Q: The target is a bacterial HTH arsR-type domain-containing protein: MIFFLRSLQKQIKRLSAKIEKEKLIVADLPEISLLILDHAKQHGRITIGEIAKLTSISRNTLKEHFRLLIKRELLSLHGSGRGAWYTLK

The starting binder is a nanobody, numbered sequentially: QVKLEESGGGSVQTGGSLRLTCAASGRTDSIYAMGWFRQAPGKEREFVSGIFVKYGVPGYADSVKGRFTISRDNAKNTVDLQMNSLKPEDTAIYYCAARATMTPLADAGQYDYWGQGTQVTVSS

Structure prediction before any mutation:
Amino acid sequence: MIFFLRSLQKQIKRLSAKIEKEKLIVADLPEISLLILDHAKQHGRITIGEIAKLTSISRNTLKEHFRLLIKRELLSLHGSGRGAWYTLK
Amino acid sequence: QVKLEESGGGSVQTGGSLRLTCAASGRTDSIYAMGWFRQAPGKEREFVSGIFVKYGVPGYADSVKGRFTISRDNAKNTVDLQMNSLKPEDTAIYYCAARATMTPLADAGQYDYWGQGTQVTVSS
């Protein structure tokens, strides 16, 4: 009984720490970056072109947001050039 | 169901300003985006501005960029369109629209709910 309760408490603390870290990572992101992450969550994979059409924001502006999300390890890049797509990391 | 009610329309001179408000009521927690479209006499309805209300991400037609600002207040379930530097070509009936899906803001066919419209008239 005591061993099971201590193991459960340890798992709860680990999950709480993960949630706290995720809040800190996204806390200062621009609103467009939060939309990009939500779209990737709902659809699995996304492209810059899809977000540009969705939002009417220029491709060049979006590239900077995608670069930030890659740098923060929130997205993964696949392919290159016109074939590039992104997934949640 | 969602009901949309526009207000703030009227007449102004060239260079003037107006602020339109769209109030949503009903099942508003299902709304993903709200937008403004306009229709001048003899012309097709055109996109003016929209906003993904969850994130506050706005979009604008090229003809209004820099002059119009869209904003949302999720506590009041309202969306405002601040229209500055108005021109005679902005004269139209302005319609508020809302939808429950994450689709392109400018696609009028994707909007499920429409207001009855409010007249904006800009005189020279």

A: All structures and binding outcomes here are computed, not measured.

Q: The starting nanobody has no reliable pose. Does predicted binding get worse or better with p.Phe52Asn in its CDR2 and p.Thr103Trp in CDR3?

A: Worse, most likely. The pose stays uncertain, so contacts cannot explain why.

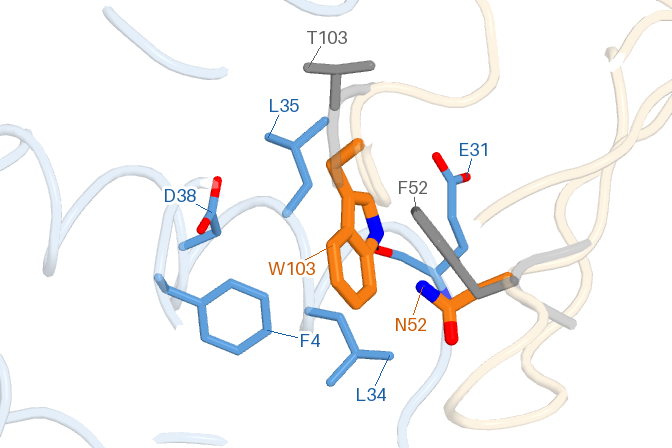
Binder swaps p.Phe52Asn and p.Thr103Trp near target Leu35 and Asp38, with old side chains gray, new ones orange and target residues blue. Each close-up shows one of several predicted models, with close polar atoms joined by dashes; only those that persist from model to model count as bonds in the text.

Q: With p.Phe52Leu and CDR3's p.Leu105Tyr, does that unplaced binder hold on as well?

A: No, it is predicted to hold less well, again without a trustworthy pose.

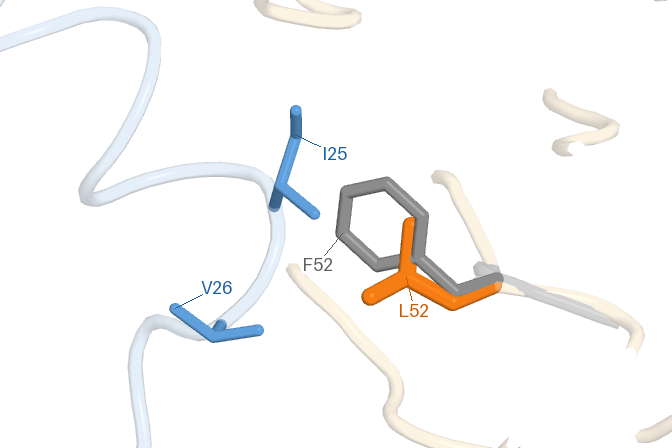
Swap p.Phe52Leu near target Ile25 and Val26.

Q: What affinity change is expected from p.Val53Ile in CDR2 and p.Arg99Gln in CDR3, neither with known contacts?

A: An increase, making this the best design so far. Neither new residue steadily touches the target, so the effect may be indirect.

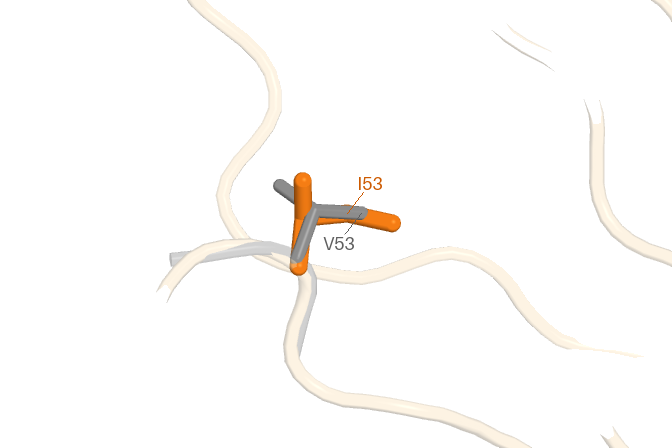
Swap p.Val53Ile, with no target residue close enough to draw.

Q: CDR3's Ala100 has no steady contact. If we add p.Ala100Leu, do we lose affinity?

A: No, predicted affinity is kept. Leucine finds no partner either, and alanine stays.

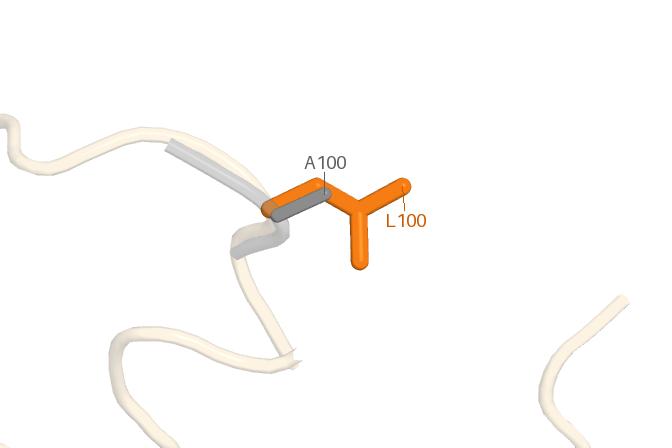
Swap p.Ala100Leu, with no target residue close enough to draw.

Q: CDR2's Pro58 grazes target Thr55 and Ile57. Is binding worse or better with p.Pro58Ala?

A: Far better, the prediction says, and we keep it. Alanine grazes the same residues, but binder Tyr55 now hydrogen-bonds to target Asp38, and binder Val57 packs against target Thr55. Removing proline's rigid ring probably lets the loop settle.

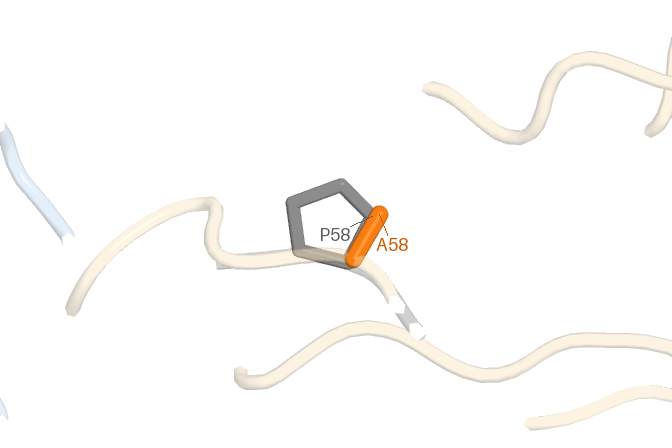
Swap p.Pro58Ala, with no target residue close enough to draw.

Q: Neighboring Gly59 brushes target Thr55 and Ser56. Does the p.Gly59Ser candidate hold on as well?

A: No, its modelled hold is far weaker. Serine hydrogen-bonds to the target's Thr55 backbone, but binder Leu105 loses its packing there. Even a small side chain may crowd this spot.

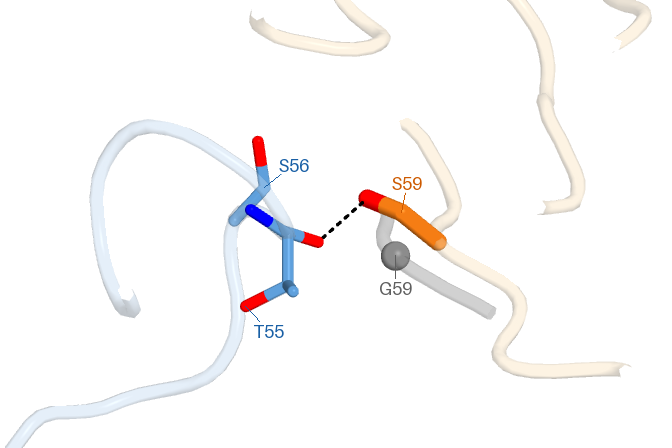
Swap p.Gly59Ser beside target Thr55 and Ser56.

Q: CDR1's Tyr32 has no steady contact, and binder Thr103 skims target Leu54. What is expected from p.Tyr32Glu with p.Thr103Ala?

A: An increase in predicted affinity, and both join the best design so far. The contacts are unchanged and offer no explanation.

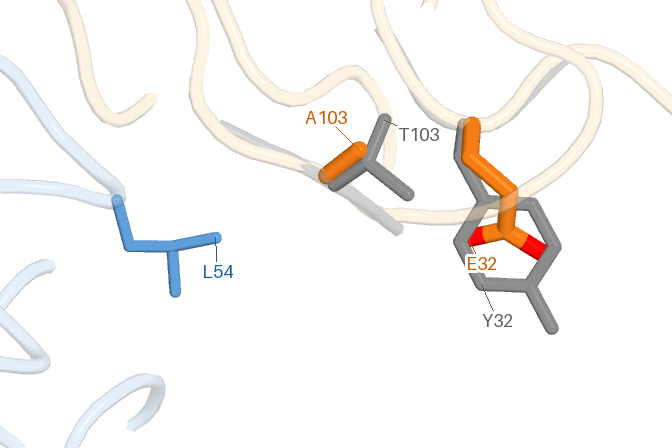
Swaps p.Tyr32Glu and p.Thr103Ala, with target Leu54.

Q: Binder Phe52 packs against target Leu35, Leu54 and Thr55, while binder Lys54 forms a salt bridge with target Asp38. Do p.Phe52Arg and p.Lys54Arg cost affinity?

A: Yes, computed affinity falls sharply. Arg54 keeps the bridge. Arg52 hydrogen-bonds to the target's Leu54 backbone but leaves Thr55, and binder Met102 comes off target Leu35. A charge may suit these leucines poorly, though neither swap is isolated.

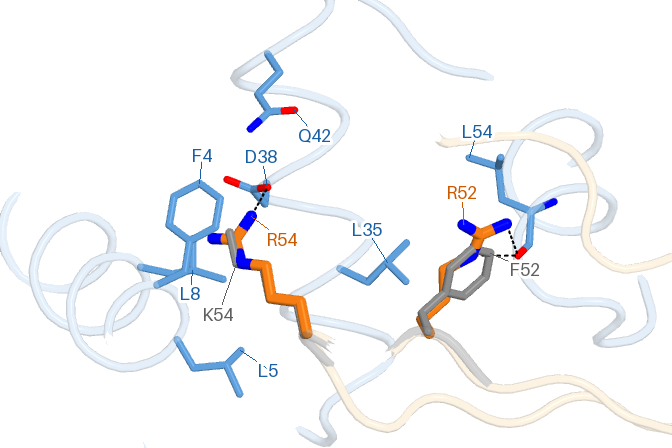
Swaps p.Phe52Arg and p.Lys54Arg near target Leu35, Asp38 and Leu54.

Q: Binder Ala103 skims target Leu54. Is binding worse or better on reverting it with p.Ala103Thr?

A: Most likely neither, so alanine stays. Threonine touches just as lightly, suggesting that the earlier gain owes more to binder Glu32.

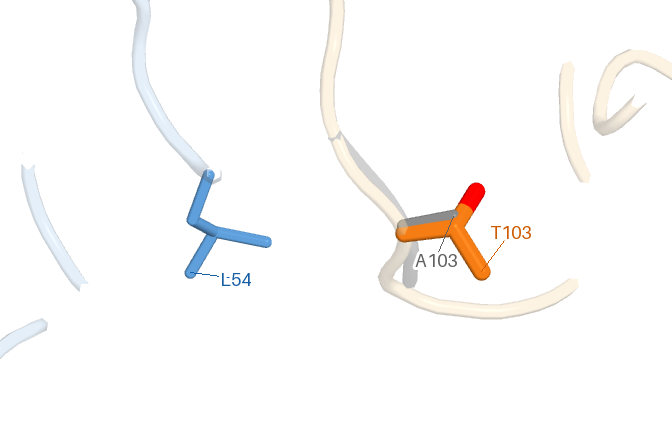
Swap p.Ala103Thr beside target Leu54.

Q: Binder Tyr55 lies against target Leu34, Leu35 and Asp38, hydrogen-bonding to the aspartate; Gly59 brushes target Thr55 and Ser56. Does the hold survive p.Tyr55Gly with p.Gly59Arg?

A: No, it is predicted to be far weaker, with no dependable pose. Losing the ring or crowding position 59 could each be responsible.

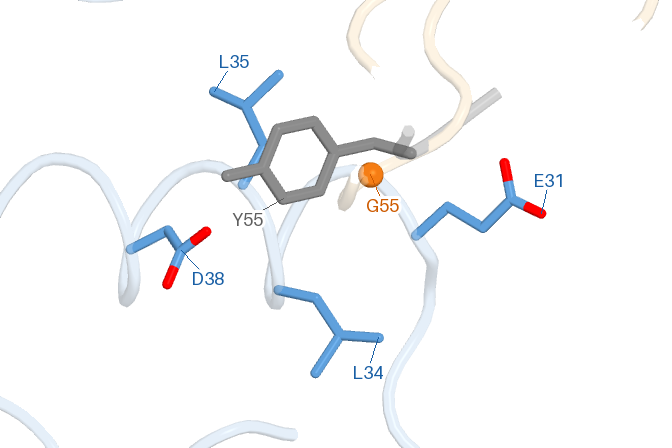
Swap p.Tyr55Gly near target Leu34, Leu35 and Asp38.

Q: What affinity change is expected from p.Phe52Tyr, at the ring covering target Leu35, Leu54 and Thr55, plus p.Gly59Leu, beside target Ser56?

A: A large decrease, and the pose becomes uncertain. Replacing the glycine might suffice, so the added hydroxyl cannot be judged separately.

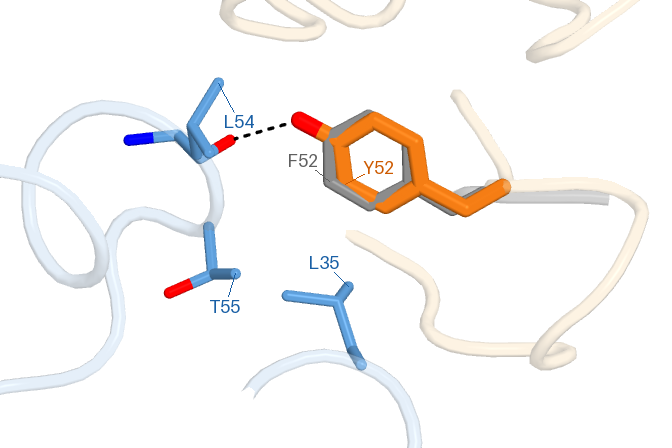
Swap p.Phe52Tyr near target Leu35, Leu54 and Thr55.

Q: CDR3's Ala100 and Asp107 lack steady contacts. Do we lose affinity with p.Ala100Leu and p.Asp107Glu?

A: No, it is predicted to stay level, and neither is adopted. The longer glutamate forms a salt bridge with target Lys53, perhaps too exposed to water to add much.

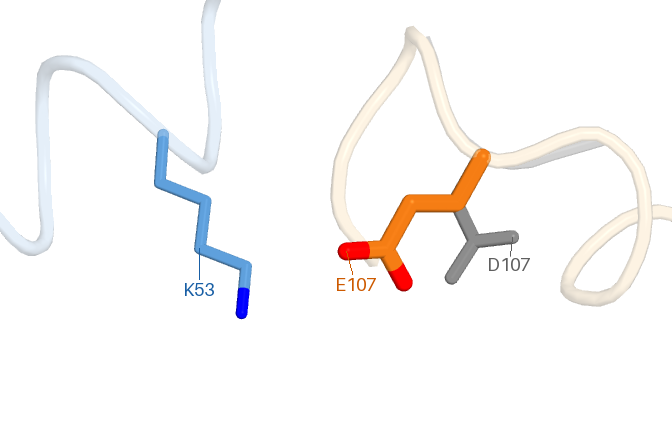
Swap p.Asp107Glu beside target Lys53.

Q: Is binding worse or better with p.Gly59Glu alone, where glycine lightly meets target Thr55 and Ser56?

A: Much worse, most likely. Glutamate packs against target Ser56 and hydrogen-bonds to it, but binder Phe52 and Leu105 leave target Thr55, and Leu105 loses its backbone hydrogen bond to target Leu54. As with serine, a local bond seems to displace more valuable contacts.

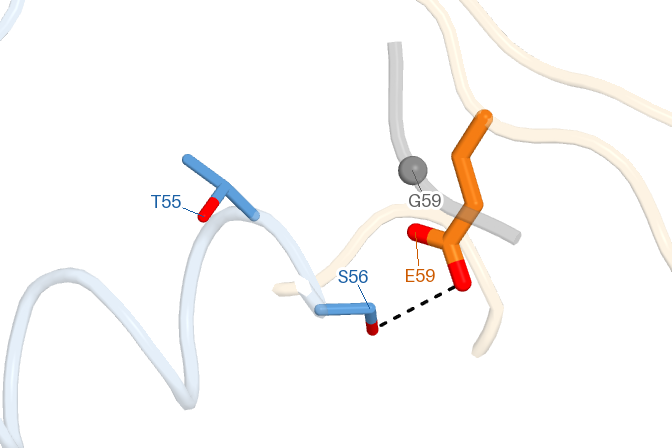
Swap p.Gly59Glu beside target Thr55 and Ser56.

Q: Binder Tyr55 hydrogen-bonds to target Asp38, and CDR3's Pro104 rests on target Lys53 and Leu54. Does p.Tyr55Phe with p.Pro104Trp hold on as well?

A: No, far less well in the model. Both new rings keep the packing partners, but target Asp38 loses the hydroxyl's bond and its bridge to binder Lys54. That may explain the drop, though tryptophan's bulk could contribute.

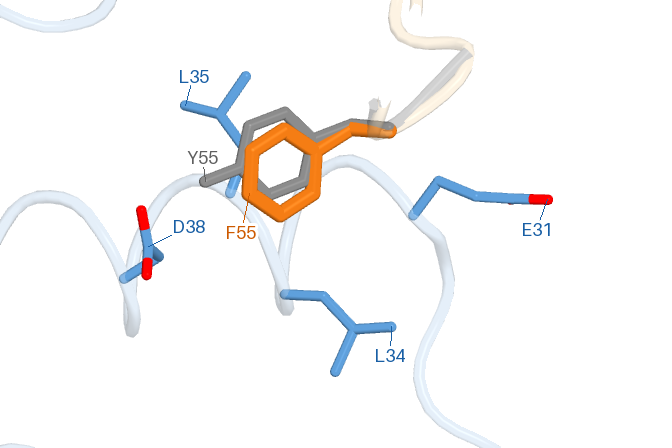
Swap p.Tyr55Phe near target Leu34, Leu35 and Asp38.

Q: Binder Val57 nestles against target Glu31, Ile32, Leu35 and Thr55, sharing the last two with Phe52. What is expected from p.Phe52Arg and p.Val57Ile?

A: A large decrease in predicted affinity. Isoleucine keeps valine's partners, while arginine packs only against target Leu35 and bonds to the Leu54 backbone. Binder Pro104 leaves target Leu54, Leu105's backbone bond shifts to target Lys53, and Phe47 reaches target Ser56. Arginine, shared with an earlier weakened candidate, is the likelier cause.

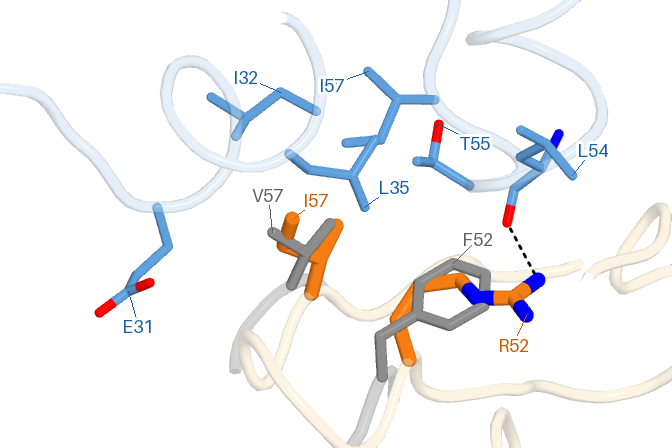
Swaps p.Phe52Arg and p.Val57Ile near target Ile32, Leu35, Leu54 and Thr55.

Q: CDR1's Asp29 has no steady contact, and CDR3's Met102 lies on target Leu35 and Leu54. Do p.Asp29Ser and p.Met102Arg cost affinity?

A: No, computed affinity is kept, and neither is carried forward. Arginine retains the packing, bridges to target Asp38 and hydrogen-bonds to target His39. However, binder Lys54 and Tyr55 lose their bonds to Asp38, and Val57 leaves target Thr55. Gains and losses seem to cancel.

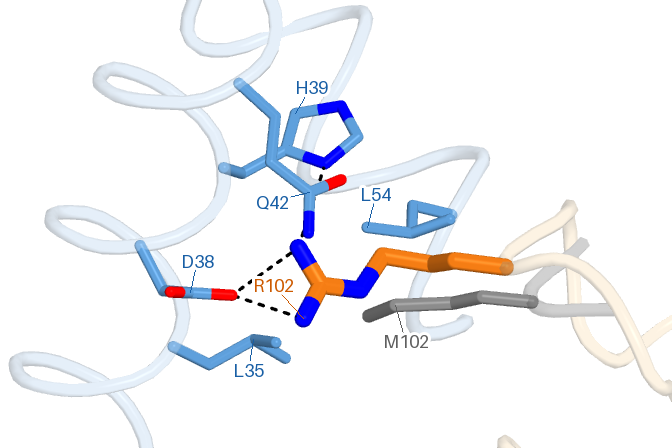
Swap p.Met102Arg near target Leu35, Asp38, His39 and Leu54.

Q: Binder Leu105 packs against target Thr55, which Gly59 brushes, and bonds backbone to backbone with target Leu54. Is binding worse or better with p.Gly59Leu and p.Leu105Val?

A: Far worse, most likely. Valine keeps those contacts, and Leu59 meets target Thr55 and Ile57. But binder Tyr55 loses its hydrogen bond, and Val57 and Met102 lose packing, again suggesting crowding at position 59.

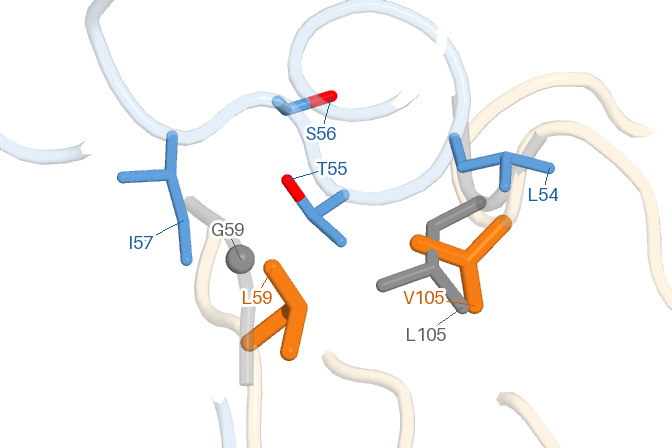
Swaps p.Gly59Leu and p.Leu105Val near target Leu54, Thr55 and Ile57.

Q: Does the binder hold on as well with p.Leu105Arg alone, replacing that leucine against target Leu54 and Thr55?

A: No, the predicted hold is far weaker and no reliable pose remains. A long, charged side chain probably fits this snug site badly.

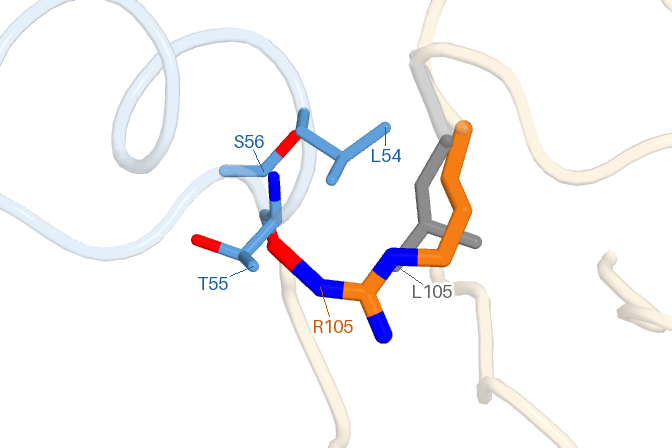
Swap p.Leu105Arg near target Leu54, Thr55 and Ser56.

Q: Which design is best overall?

A: The one carrying p.Tyr32Glu, p.Val53Ile, p.Pro58Ala, p.Arg99Gln and p.Thr103Ala. It has a confident modelled interface and is predicted to bind far better than the start: QVKLEESGGGSVQTGGSLRLTCAASGRTDSIEAMGWFRQAPGKEREFVSGIFIKYGVAGYADSVKGRFTISRDNAKNTVDLQMNSLKPEDTAIYYCAAQATMAPLADAGQYDYWGQGTQVTVSS

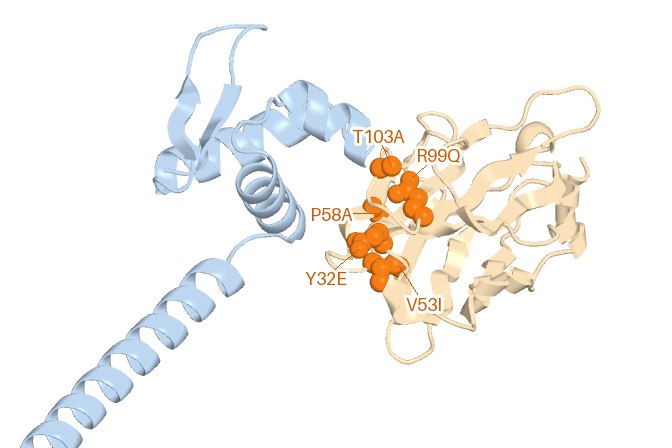
The final complex, with the target pale blue, the binder pale orange and side chains that differ from the start as orange spheres.

Q: What does this target want from a binder?

A: The predictions favor nonpolar cover over the target's helical Leu35, Leu54 and Thr55, supplied by binder Phe52, Val57, Met102, Pro104 and Leu105, with Leu105 also bonding through its backbone. Target Asp38 suits a positive charge and a hydrogen-bond donor, here binder Lys54 and Tyr55, although a candidate with Arg102 does about as well. Most of these binder positions change only in paired swaps, so their individual preferences are less certain.

The clearest preferences are alanine over proline at binder position 58, glycine at 59 and leucine over arginine at 105. The predictions argue against any side chain tried at 59, probably against arginine at 52, and against adding polar bonds at the expense of existing packing.